# An antibody Fv against a GyrI-like protein from Kocuria

The target is a GyrI-like small molecule binding domain-containing protein from Kocuria, possibly just one domain of it: MAREVALVGLPELELHGVSDAVRDETEIPEAVARLWQRLGVHGADRPRDVQLCYDGTRDGTLIRVTVAVREPVSGTRPITFPGADVAAVVRLGDRPVDTGDAWLVLDTELRRLGLAAVGPYRQTFHTDGSVTLAVPVSSAPPCADPEVGG

The starting binder is an antibody Fv: VH: EVQLVESGGGVVQPGGSLRLSCAASGFTVSSDVMHWVRQAPGKGLEWVSVIFGRAALPYYADSVKGRFSISRDDSKNSLYLQMNSLRTEDTALYYCAKAQKGDSDDGIYYLITMGVWGQGTTVTVSS VL: QSVLTQPPSASGTPGQRVTISCSGSSSNIGFLGINWYQQLPGTAPKLLIYSNNKRASGVPDRFSGSKSGTSASLAISGLQSEDEADYYCAALDGITELVFGGGTKLTVL

Predicted starting complex, target first:
């Protein structure tokens, strides 16, 4: 069970990737699978330092999903994942943990710490087989519309 | 060349205050994760405080929370530690340190890895 | 009392291999791993190993680190007299709390 949340700094990353836009978070798994296949990334033979970014589109109607790697692969283009002065991160170890459970843990801890997510979520598939989820944060505003993020 | 130079240490009585300074060169303090670490005479290292980048979010060890305040001045590229209500157990050599990019296996995070340290400034709290 | 446990001392002779252990828990070593610092007498600490097993810039390859679950080890092969120092493991424990082990004084005989 993923229990630990930490605060870290996130560097800006210069990567090579492919993107797609989806309507909401329920479409993300299938979009990731399509994008992964375009990079030649499959199951147990995942490349090192595979990075995913989930960000809103400029018009705010869609979620942009990006899958990126450090070295150029045919069909990718240069892309920058933005840095953040401070982000919250959850690391998943050897235990089977649903990504949704990790996001819930992260959201719960952000509220407890008086922090709010202020940027795109970033998911990293590490070389040791673990997965982390990170999101840029800042001080949460005073509760004008309380209970909703609960 | 990245360098950190601490100053402001001295001798104070219990209940007194001191403000430590850490002048940085070769990088911008406001864009990095910065720490204070102390070492009591003949003892090991003890983390004191961290401040995160431009958001300037501060966090503290339980032993100093409520008494110490970390801050920075971007115009002077300097880090500070305001120490109030000092106790004899705060006697130590105080170091500032800059976090190093690459605390994760893949170099993805700035974590607690302290790649550059200053020489320290001594604080003595005695009657 | 640190949540990271190191032996208080270690020793070896020049040319030998010495290991220094660090024991922690799933909330620290098992979460984001471990770093190692060297402190030569009368000097500031210096980063030696980060991310469990990566050498900091300028660190000779005779220094190596490893981690297994919630325990970690620093190994020094080809021991030299200048390796006589205090060695600290460090990990994040909790949300922002850095912890250091109690330190290991290495004597080169």
């Amino acid at each position: 069970m993923a229990r630990e949340v930490a605060l870290v700094g996130l560097p800006e990353l210069e990567l090579h990737g492919v993107s797609d836009a989806v309507r909401d978070e329920t479409e993300i798994p299938e979009a990731v699978a399509r994008l992964w296949q375009r990079l030649g990334v499959h199951g147990a033979d995942r490349p090192r330092d595979v990075q995913l970014c989930y960000d809103g589109t400029r018009d705010g109607t869609l979620i942009r999903v990006t899958v990126a790697v450090r070295e150029p692969v045919s069909g990718t283009r240069p892309i920058t994942f933005p840095g953040a002065d401070v982000a919250a991160v959850v690391r998943l170890g050897d235990r089977p943990v649903d990504t949704g459970d990790a996001w819930l843990v992260l959201d719960t801890e952000l509220r407890r710490l008086g922090l709010a997510a202020v940027g795109p979520y970033r998911q990293t598939f590490h070389t040791d087989g673990s997965v982390t989820l990170a999101v840029p944060v800042s001080s949460a505003p005073p509760c004008a519309d309380p209970e909703v993020g609960g | 060349e990245v360098q950190l130079v601490e100053s402001g240490g001295g001798v104070v009585q219990p209940g007194g205050s001191l403000r430590l300074s850490c002048a940085a060169s070769g990088f911008t303090v406001s864009s990095d994760v910065m720490h204070w670490v102390r070492q009591a005479p003949g003892k090991g290292l003890e983390w004191v405080s961290v401040i995160f980048g431009r958001a300037a979010l501060p966090y503290y060890a339980d032993s100093v929370k409520g008494r110490f305040s970390i801050s920075r001045d971007d115009s002077k590229n300097s880090l500070y530690l305001q120490m109030n209500s000092l106790r004899t157990e705060d006697t130590a050599l105080y170091y500032c340190a800059k976090a190093q990019k690459g605390d994760s296996d893949d170099g993805i995070y700035y974590l607690i890895t302290m790649g550059v340290w200053g020489q320290g400034t001594t604080v003595t709290v005695s009657s | 009392q640190s949540v990271l446990t190191q032996p208080p001392s270690a020793s070896g002779t020049p040319g030998q291999r010495v290991t220094i252990s660090c024991s922690g828990s799933s909330s620290n070593i098992g979460f984001l791993g471990i770093n190692w610092y060297q402190q030569l007498p009368g000097t500031a600490p210096k980063l030696l190993i980060y991310s469990n097993n990566k050498r900091a810039s300028g660190v000779p390859d005779r220094f190596s680190g490893s981690k297994s679950g919630t325990s970690a080890s620093l190994a020094i092969s080809g021991l030299q007299s200048e390796d006589e120092a205090d060695y600290y493991c460090a990990a994040l424990d909790g949300i922002t709390e850095l912890v250091f082990g109690g330190g290991t004084k290495l004597t080169v005989l």

The site centers on a strand of the target, Ala6 through Val8, and the loops at either end. Asp85, Val86, Arg91 and Leu113 lie around it. Initially, CDR-L1 and CDR-L3 cover the stretch from Glu4 to Leu7, CDR-H3 meets Val8 through Leu10, and CDR-H2 spans Leu7, Val8, Asp85 and Val86.

Binder residues are marked HC (heavy chain) or LC (light chain), and unmarked residues belong to the target. Numbering runs sequentially along each chain. All structures and outcomes here come from computation, with no assay behind them. Each trial is compared with the reference, the best design up to that point.

## The rim of the site

For the LC Ser27Gly + LC Gly94Lys variant, the predicted binding affinity declines. LC position 27 only grazes Glu4 with either residue. LC Gly94 lies lightly against Glu4, Val5 and Ala6, whereas lysine brushes only Val5. LC Ile95 gains packing on Val5, but HC Arg54 loses a backbone hydrogen bond to Asp85. A long side chain may fit poorly at LC 94, although the two replacements cannot be separated.

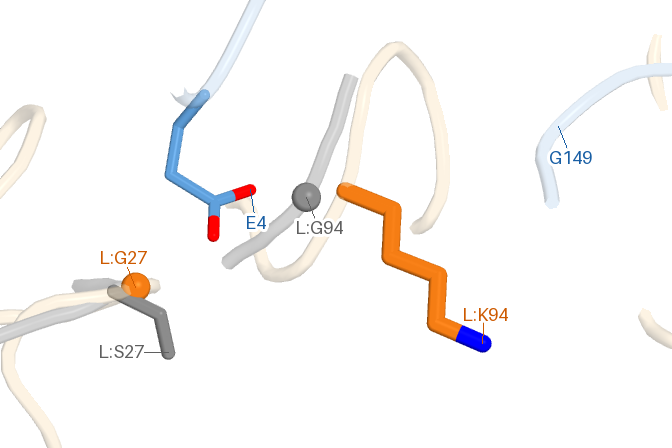
LC Gly94Lys + LC Ser27Gly with target Glu4 and Gly149, showing old side chains in gray, new ones in orange and target residues in blue. These views use one predicted model apiece and draw its polar contacts as dashes; the text counts only contacts that most of the models share.

Our model suggests that HC Asp106Leu + LC Leu92Met leaves recognition of the target about the same. The aspartate skims Asp49, Arg70, Thr124 and His126, while leucine settles against His126. The methionine adds a faint touch on Leu7 to the existing one on Ala6. New hydrogen bonds link HC Asp105 to Thr127 and LC Gly30 to Arg91, yet these extra contacts bring no net benefit, so the starting design remains the reference.

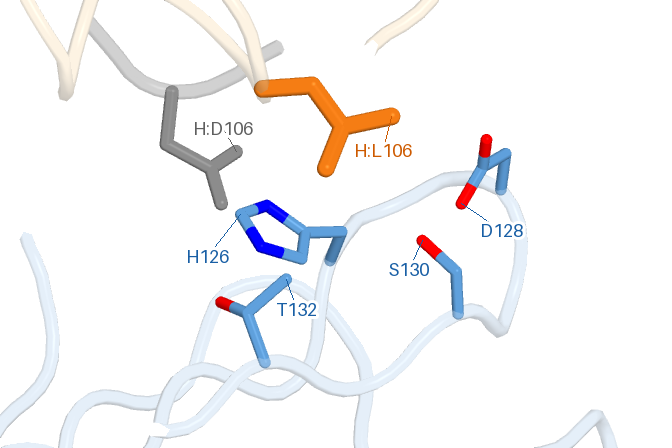
HC Asp106Leu near target His126, Asp128, Ser130 and Thr132, with the old binder overlaid on the new pose.

The next trial is HC Ala55Gly + LC Thr96Asn, and the predicted outcome is a loss of affinity. HC Ala55 is in marginal contact with Asp85 and Val86, while glycine hydrogen-bonds to Ser139 through its backbone. LC Thr96 rests on Leu7, which asparagine hardly reaches, and the bond from HC Arg54 to Asp85 disappears again. A polar amide is a poor partner for leucine, so the lost packing is a plausible cause.

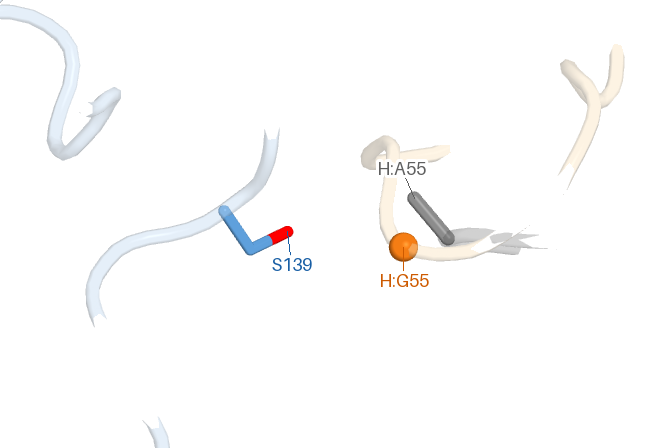
HC Ala55Gly beside target Ser139, with the old binder overlaid on the new pose.

## CDR-H2 over Leu7, Asp85 and Val86

In the presence of HC Gly53Pro, modelled binding to the target appears enhanced. Glycine scarcely meets Asp85, but the proline ring packs against it. LC Phe31 also picks up Val89, and LC Gly30 forms a backbone hydrogen bond to Arg91. Proline restricts backbone motion, so it may steady the loop as well as add surface. The HC Arg54 bond is lost here too, which suggests that it is dispensable. This variant becomes the reference.

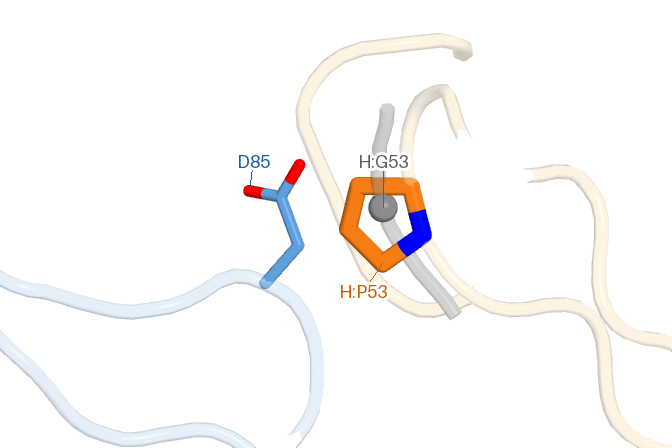
HC Gly53Pro beside target Asp85.

If we introduce HC Phe52Ser + HC Leu57Glu, we see much looser predicted binding. In the reference, the phenylalanine covers Leu7, Val8 and Val86, and the leucine also leans on Val86. The variant cannot be placed reliably on the target, so its contacts are unknown. Offering a small hydroxyl and a charge to this nonpolar patch probably removes important hydrophobic burial, and the pair is dropped.

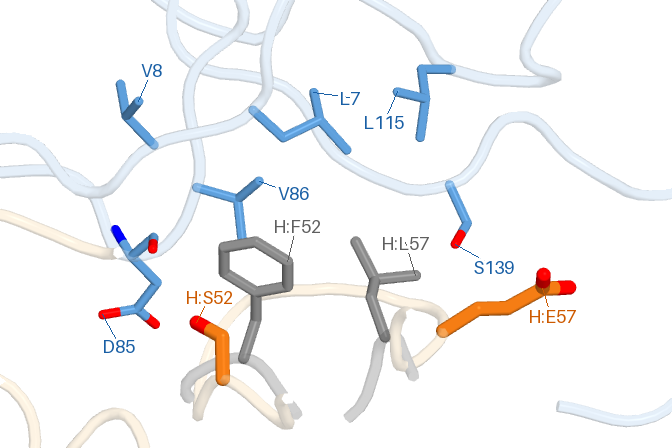
HC Phe52Ser + HC Leu57Glu overlaid on the earlier pose, near target Leu7, Val8, Asp85 and Val86.

The HC Tyr59Leu variant is predicted to bind far less avidly than the reference. Tyrosine packs against Leu7, whereas leucine only just reaches it. Farther away, HC Tyr110 takes over packing on Gly9 from HC Leu111, and LC Phe31 loses Val89. Because this replacement stands alone, it shows that hydrophobic character is not enough here. The reach and flat face of the ring probably matter.

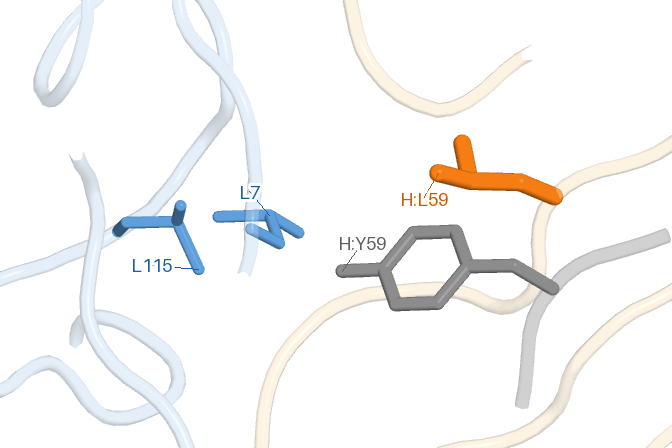
HC Tyr59Leu with target Leu7 and Leu115.

## CDR-L3 and CDR-H3 along the strand

For the HC Tyr110Ser + LC Thr96Val variant, the computed binding affinity improves. By now HC Tyr110 only brushes Gly9 and Pro11, and serine makes no lasting contact. Valine keeps the packing on Leu7, with a similar shape to threonine but a methyl in place of the hydroxyl, which suits a nonpolar partner.

The binder also shifts on the target. HC Tyr109 gains a backbone-to-backbone hydrogen bond with Gly9, HC Lys101 forms a salt bridge with Asp85, and HC Leu57 meets Ser139. In exchange, LC Gly30 loses its bond to Arg91 and LC Phe31 leaves Glu4. Either replacement could be responsible, and both pass into the new reference.

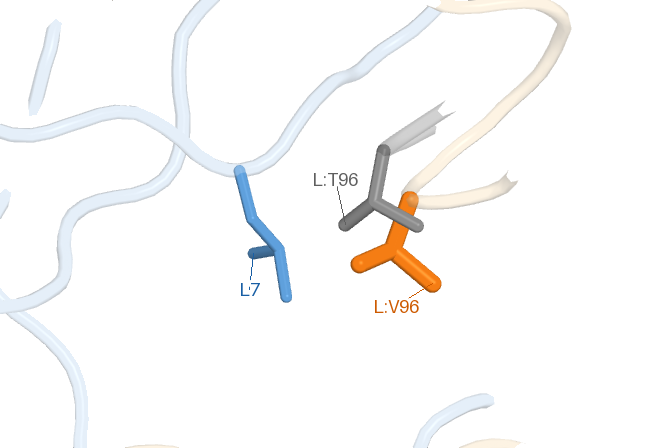
LC Thr96Val beside target Leu7.

Our model suggests that LC Gly94Asp hinders recognition of the target. Like the earlier lysine, aspartate retains only a light touch on Val5, out of glycine's contacts along Glu4 to Ala6. LC Phe31 regains Glu4, but the HC Lys101 salt bridge breaks. Since variants with either charge fare worse, the likelier explanation is that this spot needs the small size or backbone freedom of glycine.

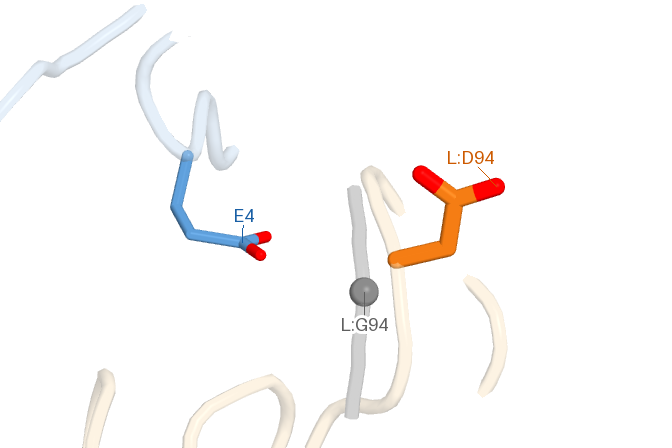
LC Gly94Asp near target Glu4.

With HC Asp103Pro + HC Ser104Gly, the predicted outcome is essentially no change in affinity. A glancing contact with Pro11 simply passes from HC Ser104 to the new proline, and neither the old aspartate nor the new glycine holds the target. This part of CDR-H3 seems to contribute little directly, and the reference stays as it is.

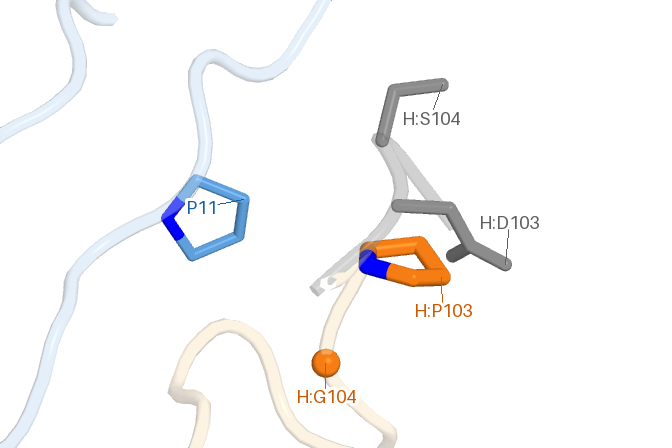
HC Ser104Gly + HC Asp103Pro near target Pro11, with the old binder overlaid on the new pose.

## The heavy-chain loops and their neighbors

In the presence of HC Phe52Leu + HC Gly102Pro, predicted binding appears stronger. Leucine keeps the phenylalanine's packing on Val86 but gives up Leu7, and HC Leu111 stops packing on Gly9. HC position 102 has no persistent target contact before or after. The contacts therefore do not explain the gain, though proline may stiffen CDR-H3 in a useful shape. Both replacements join the reference.

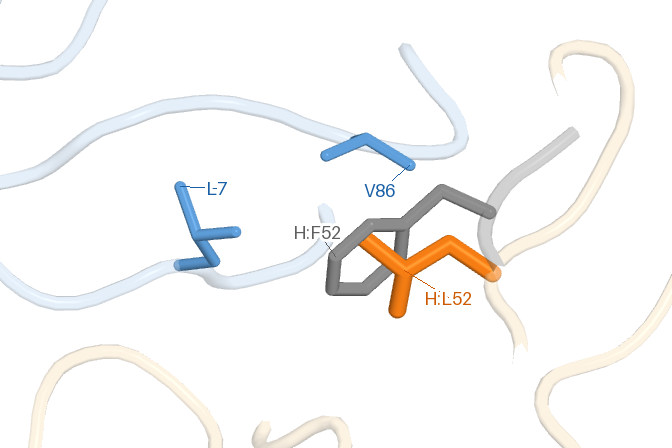
HC Phe52Leu with target Leu7 and Val86.

If we introduce HC Leu111His + LC Leu92Pro, the model gives much looser binding. HC Leu111 sits on Leu7 and Val8, and the more polar histidine holds neither. Proline loses the slight contact of LC Leu92 with Ala6. The pose moves, separating HC Asp105 from Arg70 and HC Ile108 from His126. Lost hydrophobic packing, a distorted CDR-L3 or both could account for this.

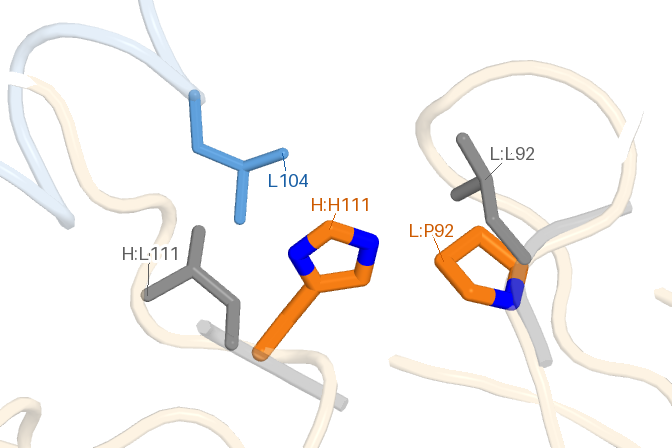
HC Leu111His + LC Leu92Pro with target Leu104, the old binder overlaid on the new pose.

The HC Pro53Tyr + HC Tyr109Asn variant is expected to bind far less avidly than the reference. HC Pro53 fits against Asp85 and Val86, while HC Tyr109 lies along Gly9, Leu10 and Pro11 and bonds to the Gly9 backbone. No dependable pose emerges for the variant. Tyrosine may crowd the proline's niche, and asparagine offers much less packing surface than an aromatic ring, but their shares of the loss are unknown.

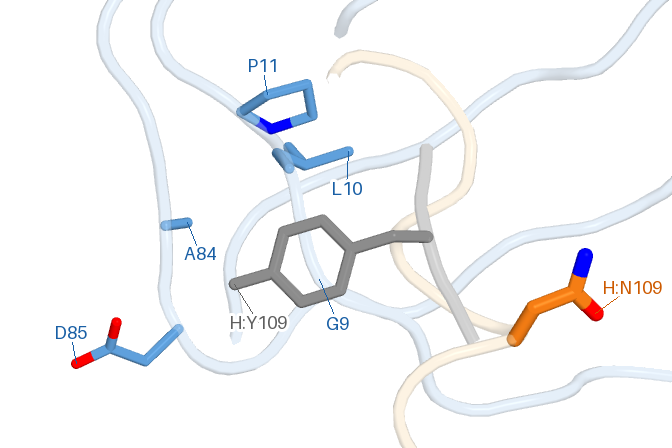
HC Tyr109Asn overlaid on the earlier pose, near target Gly9, Leu10, Pro11, Ala84 and Asp85.

For the HC Ala55Gln + LC Asp93Glu variant, the predicted binding affinity holds steady. Alanine now has no stable contact, whereas glutamine packs on Ser138 and Ser139 and hydrogen-bonds to the latter. Neither acidic residue at LC 93 engages the target. Hydrogen bonds at the rim may do little more than replace bonds to water, and the pair is not kept.

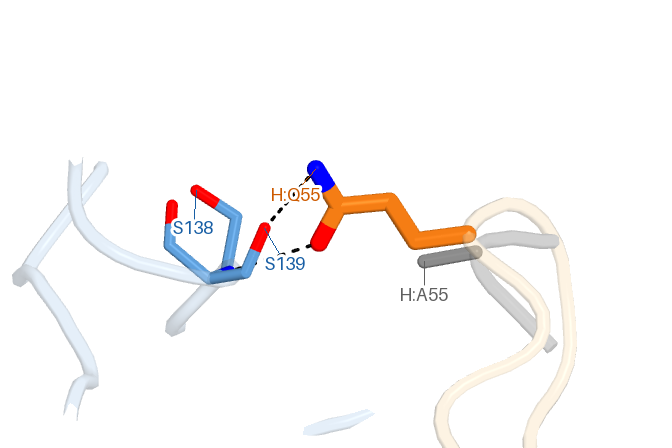
HC Ala55Gln with target Ser138 and Ser139.

Our model suggests that HC Leu111Ser severely hinders recognition of the target. Serine barely reaches Leu7 and Val8, where leucine packs. HC Ile108 moves from His126 to Thr132, and LC Leu32 loses Val8. This single replacement shows that HC Leu111 matters in its own right. Together with the histidine trial, it points to a need for a sizable nonpolar side chain.

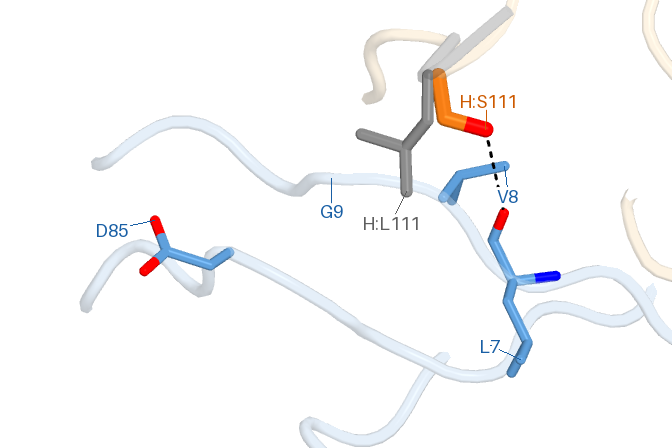
HC Leu111Ser with target Leu7, Val8, Gly9 and Asp85.

## What this target wants

The best design overall carries HC Phe52Leu + HC Gly53Pro + HC Gly102Pro + HC Tyr110Ser + LC Thr96Val. It is predicted to bind far better than the starting design, with a confidently modelled interface.

Its sequence is: VH: EVQLVESGGGVVQPGGSLRLSCAASGFTVSSDVMHWVRQAPGKGLEWVSVILPRAALPYYADSVKGRFSISRDDSKNSLYLQMNSLRTEDTALYYCAKAQKPDSDDGIYSLITMGVWGQGTTVTVSS VL: QSVLTQPPSASGTPGQRVTISCSGSSSNIGFLGINWYQQLPGTAPKLLIYSNNKRASGVPDRFSGSKSGTSASLAISGLQSEDEADYYCAALDGIVELVFGGGTKLTVL

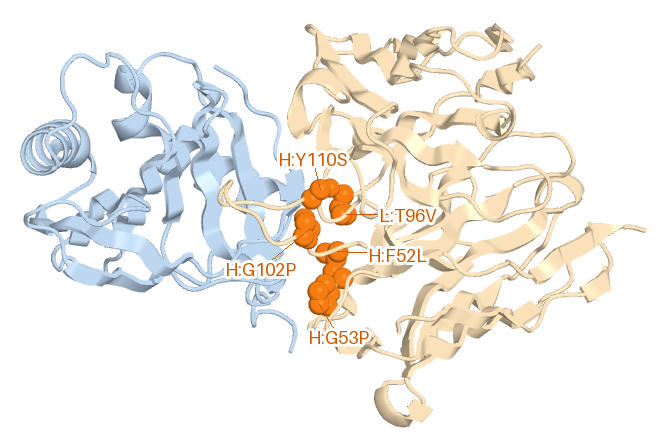
The final complex, with the target in pale blue, the binder in pale orange and side chains that differ from the start as orange spheres.

The predictions favor close, nonpolar cover of Leu7, Val8 and Val86. Single replacements give the clearest support to tyrosine at HC 59, leucine at HC 111, proline at HC 53 and glycine at LC 94. Paired replacements suggest leucine at HC 52, valine at LC 96 and tyrosine at HC 109, along with proline at HC 102 and serine at HC 110 away from direct contact.

In the final model, LC Ile95 and HC Tyr109 make backbone hydrogen bonds to Leu7 and Gly9, while LC Phe31, LC Leu32 and HC Ile108 extend the packing. HC Arg54 and HC Lys101 both form salt bridges with Asp85, and HC Asp105 and HC Asp106 reach Arg70 and His126.

The predictions argue against shrinking HC 59 or HC 111, putting polar side chains on the hydrophobic patch, or placing a charged residue at LC 94. Extra hydrogen bonds to Thr127 or Ser139 bring no evident gain, so the computed results put the fit around Leu7 and Val8 first.